Researcher: The target is a DUF306 domain-containing protein from Flavobacterium, with this sequence: MTETPTQNINRVWMLVEFKDYKKEFFVEKKAFLDMTNSERASSKMGCNNLSFSYSINDSKSIQFSQGIATRMYCDDAMKLENDFLNEIPSIKNYKVEGHFLTLTSSNGEKMVFVAQDWD

The starting binder is a nanobody: QVQLQESGGGLVQPGGSLRLSCAASGFTISDYGMYWVRQAPEKGLEWVSTILTIDDSTYYKDSVKGRFTVSRDNAKNTLYLQMNSLKPEDAAQYYCARISNYNGEIDYRGQGTQVTVSS

All structures and outcomes here come from computer prediction, and none is a laboratory measurement.

Binder Y35, in CDR1, hydrogen-bonds to the backbone of target H99 and rests against target F100. What does Y35R do?

Modeller: It is predicted to bind worse, so the starting sequence remains the working design. Arginine still hydrogen-bonds to target H99 but loses the packing on F100, which suggests that the aromatic ring matters here.

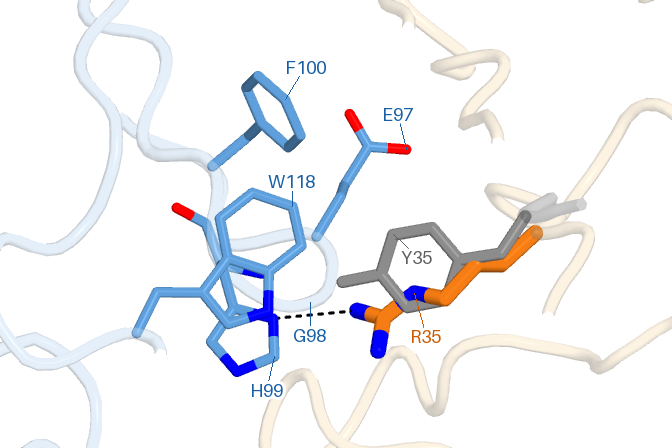
Y35R near target H99 and F100, with the old side chain gray, the new one orange and target residues blue. Dashes in these pictures mark polar contacts in a single prediction; a bond that most other predictions lack is treated as absent in the text.

Researcher: In CDR3, binder N101 only grazes target K95. How does N101D fare?

Modeller: Predicted binding is about the same, and the mutation is not kept. Although its charge could attract the lysine, the aspartate forms no stable contact with the target.

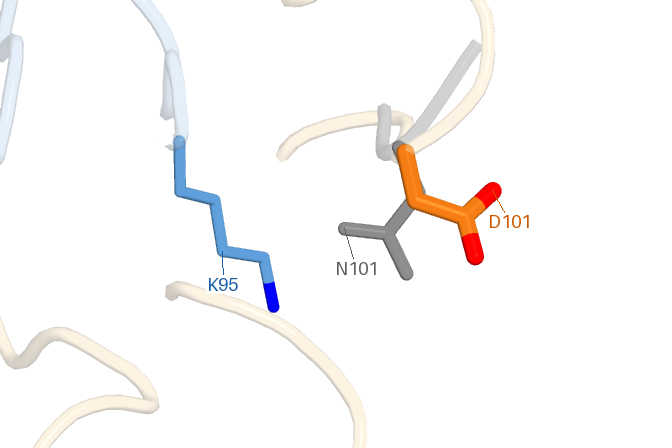
N101D beside target K95.

Researcher: What about L52N? That CDR2 leucine lies against target E97 and F100.

Modeller: This mutant is predicted to bind worse. Asparagine just brushes target E97 and T102, and neighbouring binder T53 stops packing against E97. A polar amide is probably a poor substitute for leucine beside an aromatic ring.

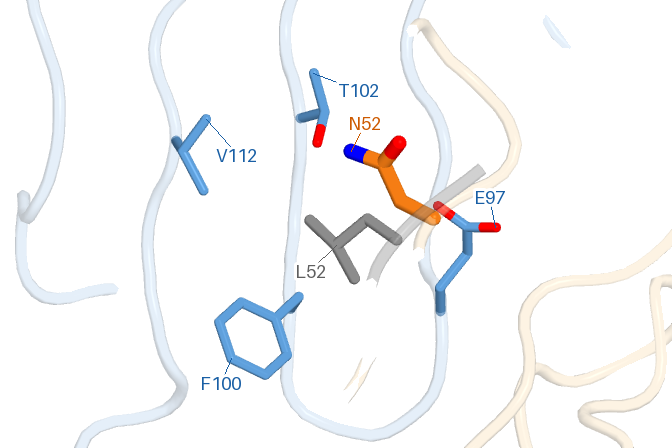
L52N with target E97, F100, T102 and V112.

Researcher: Binder D55 in CDR2 forms a salt bridge with target K110, while Y102 in CDR3 skims target T4, P5 and T6. What happens with D55G+Y102R?

Modeller: Predicted binding hardly moves, so neither mutation is adopted. Glycine keeps only slight contact with target K110, and arginine finds no steady partner. The salt bridge may be dispensable, or the two changes may offset each other.

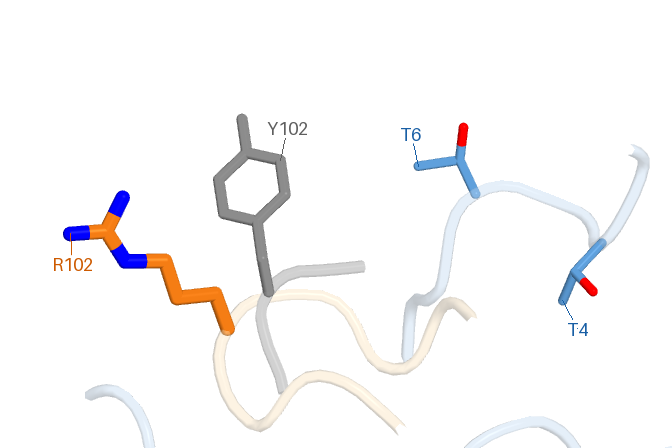
Y102R near target T4 and T6.

Researcher: Binder T53 in CDR2 hydrogen-bonds to target K95 and E97, and also holds E97 through its backbone and by packing. And T53S?

Modeller: It is predicted to bind better and becomes the working design. Serine gives up the packing but keeps the hydrogen bonds. New ones link binder Y35 to the backbone of target E97, and binder N101 to target K95. Removing the methyl group may let the surrounding loops settle closer while the hydroxyl goes on bonding.

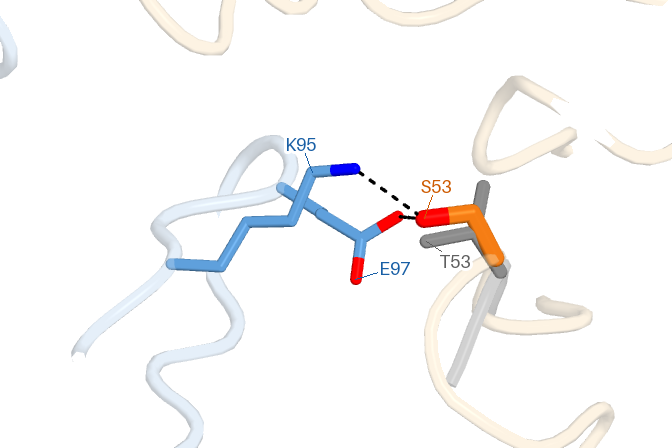
T53S beside target K95 and E97.

Researcher: Binder Y59 in CDR2 hydrogen-bonds to target E17 and packs against F100 and V112, whereas binder Y102 grazes target P5. What does Y59I+Y102H give?

Modeller: Much worse predicted binding. Isoleucine retains only the target F100 contact, and histidine lightly touches target P5, T6 and Q7. Hydrogen bonds from binder Y35, N101 and G104 to target E97, K95 and G98, respectively, also disappear. Losing the reach and hydroxyl of Y59 seems the likelier cause, though this pair cannot establish it.

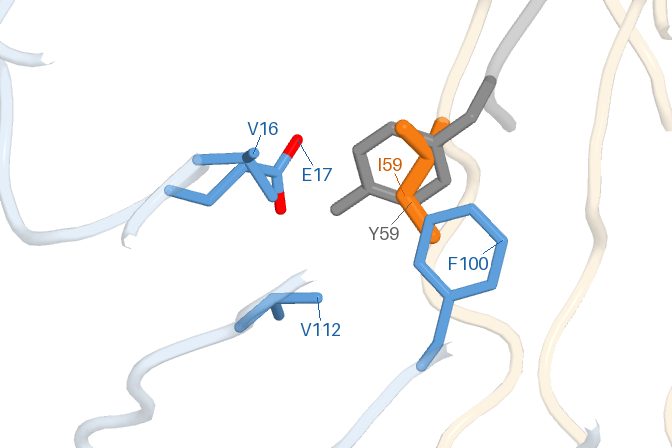
Y59I with target V16, E17, F100 and V112.

Researcher: Binder T50, at the start of CDR2, sits against target F100. How does T50W do?

Modeller: The mutant is predicted to bind far worse. It has no reliable placement on the target, so its contacts are unknown. Tryptophan may simply be too large for the space beside F100.

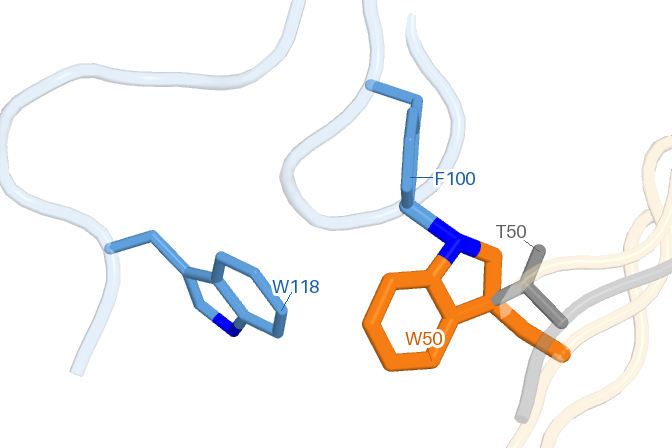
T50W with target F100 and W118.

Researcher: L52N+D55G changes the leucine lying on target E97 and F100 and the aspartate paired with target K110. What is the result?

Modeller: Predicted binding is far worse, with no trustworthy model of the complex. L52N was already unfavorable alone, and removing the salt bridge as well may leave CDR2 with too little support.

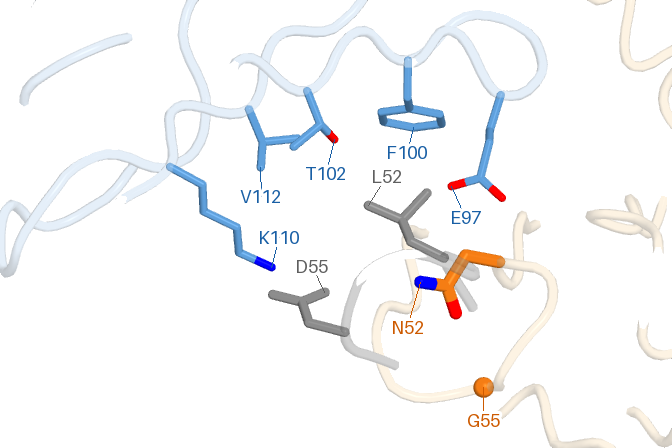
L52N+D55G with target E97, F100 and K110.

Researcher: And Y102R alone, where the binder tyrosine only brushes target P5?

Modeller: It is predicted to bind about as well, and the tyrosine stays. Arginine makes glancing contact with target T6 and Q7, so neither side chain appears to contribute much in this design.

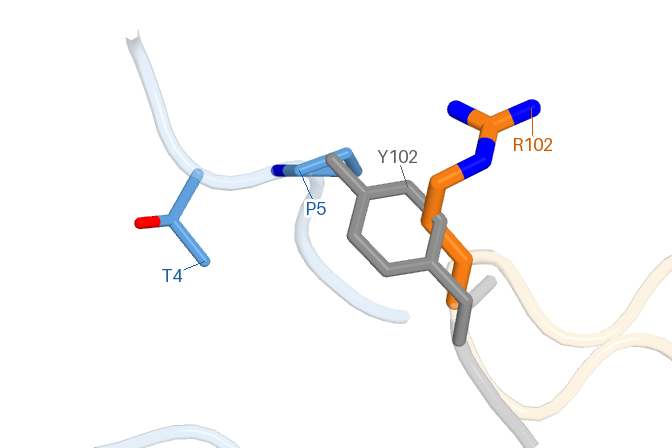
Y102R near target T4 and P5.

Researcher: Binder T50 and Y59 both touch target F100, and Y59 also reaches target E17 and V112. What about T50V+Y59I?

Modeller: This pair is predicted to bind much worse, and its position on the target is uncertain. Each mutation removes a hydroxyl, and Y59I removes a ring too. Both mutants containing Y59I fare badly, which casts suspicion on it without clearing T50V.

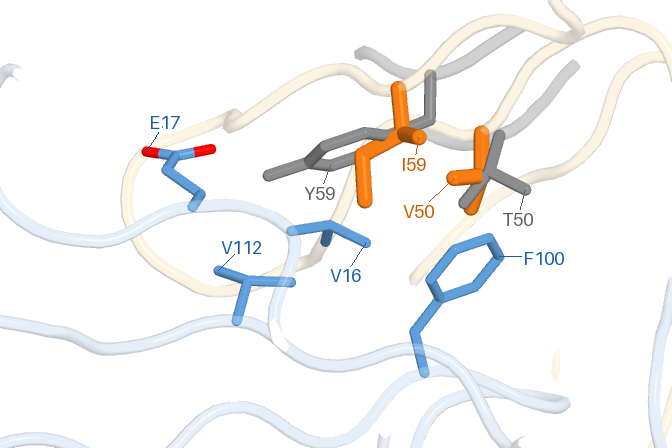
T50V+Y59I with target V16, E17, F100 and V112.

Researcher: In CDR2, binder I54 leans on target T102 and binder S57 hydrogen-bonds to target K110. What does I54L+S57T do?

Modeller: It leaves predicted binding essentially unchanged and is not carried forward. Leucine skims target T102, T104 and K110, threonine keeps the K110 bond, and binder Y59 gains packing on target V16. Both swaps preserve side-chain character, which probably explains the tolerance.

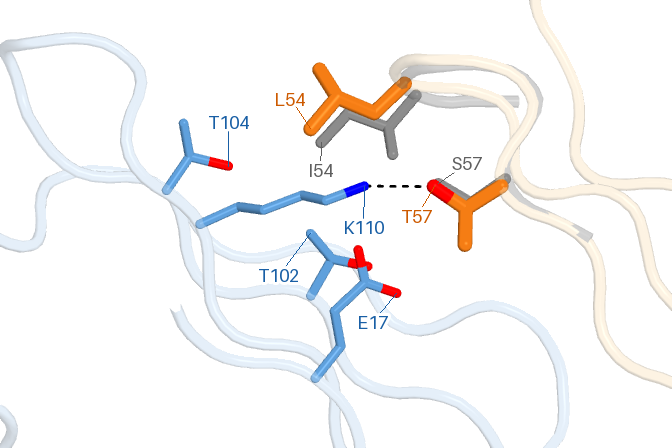
I54L+S57T with target E17, T102, T104 and K110.

Researcher: Binder S53 hydrogen-bonds to target K95 and E97. How does S53N compare?

Modeller: The two are predicted to bind similarly, so serine remains. Asparagine keeps the K95 bond but holds E97 only through its backbone. Binder G33 and Y35 lose bonds to target E97, and binder N101 loses its bond to K95. In exchange, binder I54 packs on target K95 and makes a backbone bond to E97, while binder D62 forms a salt bridge with target K23. The gains and losses seem to cancel.

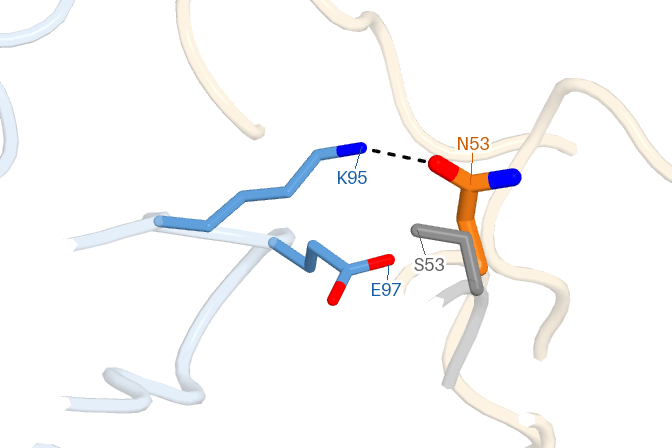
S53N beside target K95 and E97.

Researcher: In the working design, binder N101 hydrogen-bonds to target K95. What happens with N101W?

Modeller: Binding is predicted to get worse. Tryptophan finds no lasting contact, and although binder I54 gains packing on target K95, binder Y35 and G104 lose their bonds to the backbone of target E97 and G98. The bulky ring may displace CDR3.

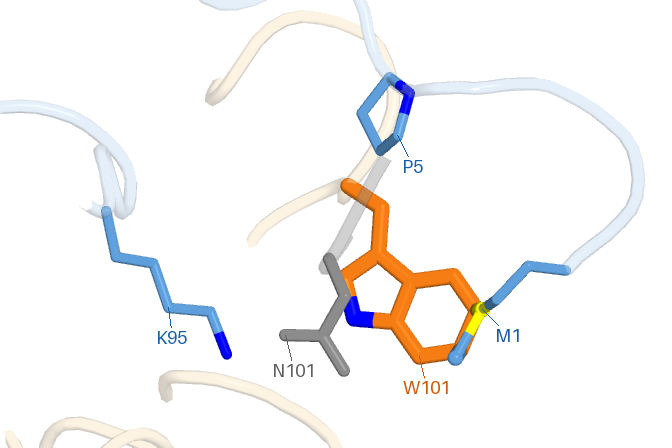
N101W with target M1, P5 and K95.

Researcher: In CDR3, binder I99 packs against target E97, and binder N103 grazes target N8. What about I99V+N103S?

Modeller: This mutant is predicted to bind better, and both mutations join T53S in the working design. Valine still packs on E97, serine lightly touches target Q7 and N8, and binder Y102 now rests against target P5. Smaller side chains may help the loop fit, but neither mutation can be credited alone.

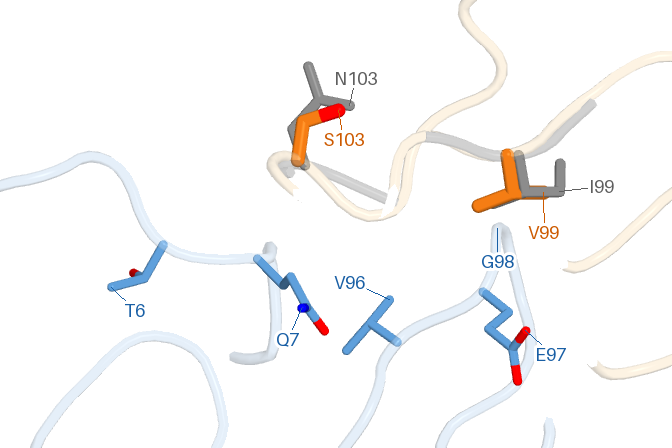
I99V+N103S with target T6, Q7, E97 and G98.

Researcher: Binder Y35 now bonds to the backbone of target E97 and H99 and packs against E97 and F100. How does Y35D fare?

Modeller: Far worse binding is predicted. Aspartate makes no steady contact, probably because it is too short, and its charge may be unwelcome near target E97. As with arginine, the ring's packing is gone.

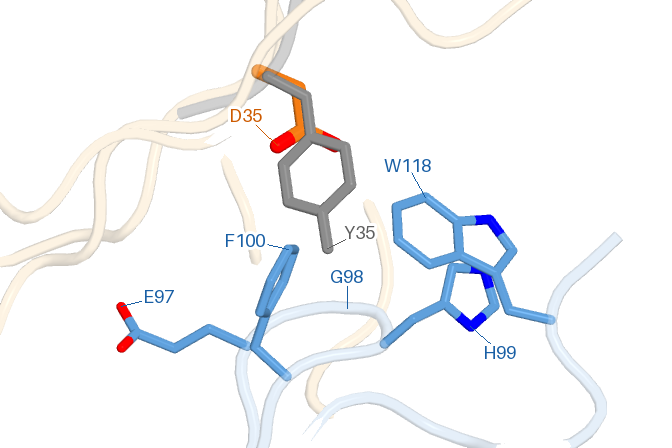
Y35D with target E97, H99 and F100.

Researcher: And V99T, at the binder valine resting on target E97?

Modeller: It is predicted to bind worse. Threonine packs against target E97 and G98, but binder N101 loses its bond to target K95. The local contacts do not readily explain this. Since the shapes are similar, the added polarity may be responsible.

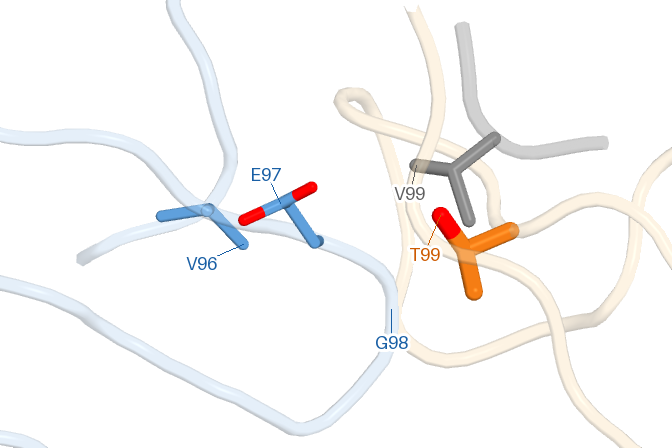
V99T beside target V96, E97 and G98.

Researcher: Binder G33 in CDR1 hydrogen-bonds through its backbone to target E97. What does G33K do?

Modeller: It makes predicted binding much worse. The nanobody adopts a different pose, with the lysine against target E39. The original arrangement probably has no room for a long side chain here.

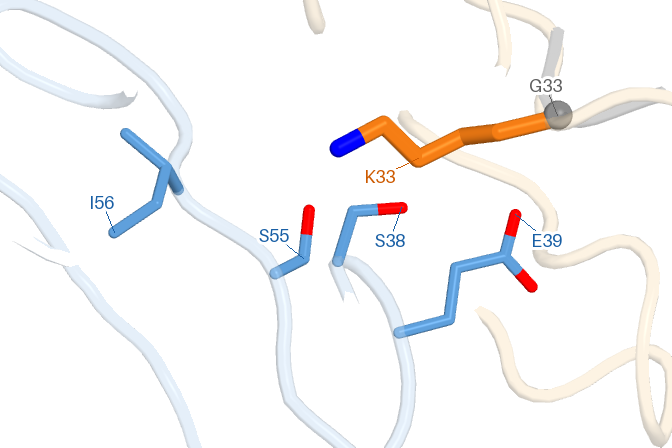
G33K near target S38, E39, S55 and I56, with the old binder laid onto the new pose.

Researcher: Binder N101 bonds to target K95 and, through its backbone, to Q7. Binder G104, also in CDR3, pairs backbone to backbone with target G98. What about N101Y+G104H?

Modeller: The pair is predicted to bind far worse. Those bonds vanish, as does the one from binder Y35 to target E97. Histidine lies against target R11 and H99, while the backbones of binder Y101, Y102 and S103 bond to target N8. The larger residues seem to push CDR3 into a less useful arrangement, though their effects cannot be separated.

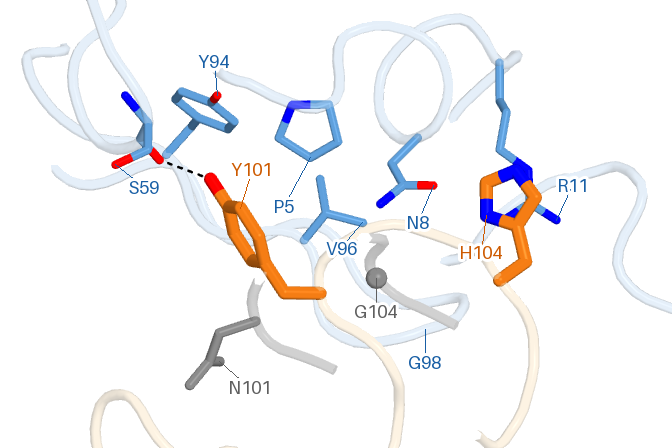
N101Y+G104H near target N8, R11 and G98, with the old binder laid onto the new pose.

Researcher: Binder D55 packs against target K110 and forms a salt bridge with it. What does D55G do alone?

Modeller: It is predicted to bind better and enters the working design. Glycine scarcely touches K110, but the backbone of binder I54 now bonds to that lysine. Binder S57 gains a bond to target E17, and binder Y59 packs on target V16. Glycine's flexibility may let CDR2 settle more closely. The earlier mutants containing D55G had different accompanying mutations, so the benefit may depend on context.

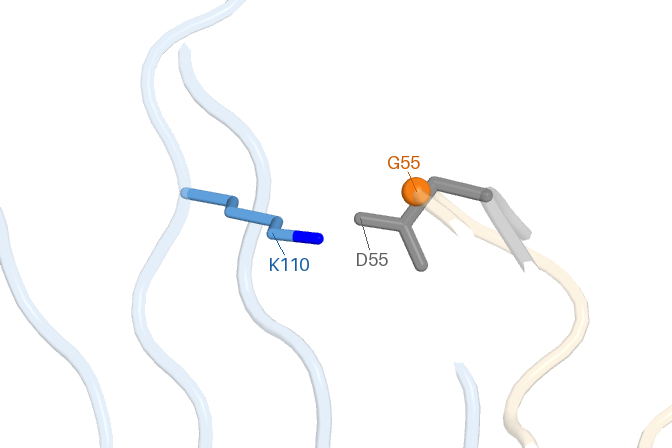
D55G beside target K110.

Researcher: Which design is best overall?

Modeller: T53S+D55G+I99V+N103S, which is predicted to bind far better than the start and has a confidently modelled interface. Its sequence is: QVQLQESGGGLVQPGGSLRLSCAASGFTISDYGMYWVRQAPEKGLEWVSTILSIGDSTYYKDSVKGRFTVSRDNAKNTLYLQMNSLKPEDAAQYYCARVSNYSGEIDYRGQGTQVTVSS

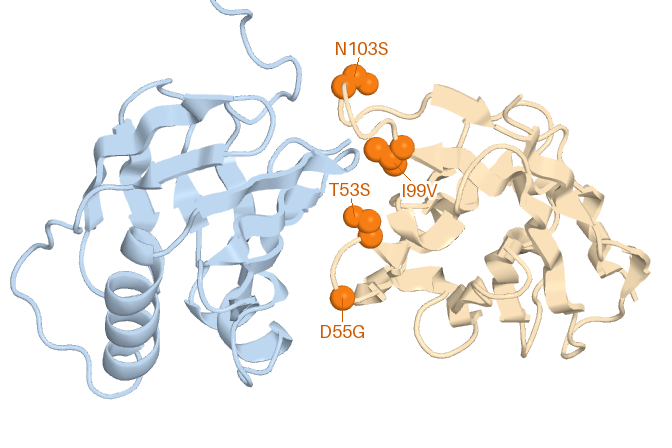
The final complex, with the target pale blue, the binder pale orange and side chains that differ from the start as orange spheres.

Researcher: What does this target want from a binder?

Modeller: The predictions favor close packing around target F100 by binder Y35, framework W47, T50, L52 and Y59. That means a compact side chain at 50, a hydrophobic one at 52, and tyrosines at 35 and 59, whose rings pack while their hydroxyls bond to the target's backbone and E17, respectively.

Along target K95, E97 and G98, they favor small binder residues: glycine at 33 and probably 104 for backbone bonds, serine at 53 and asparagine at 101 for side-chain bonds, and nonpolar valine at 99, accompanied by serine at 103. Near target K110, they favor a hydroxyl at binder position 57 and, in this setting, glycine at 55 over a salt bridge.

They argue against bulk at binder positions 33, 50 and 101, charge at 35, and polar replacements at 52 and 99. Shortening binder Y59 or enlarging G104 also looks risky, though that evidence comes only from paired mutations.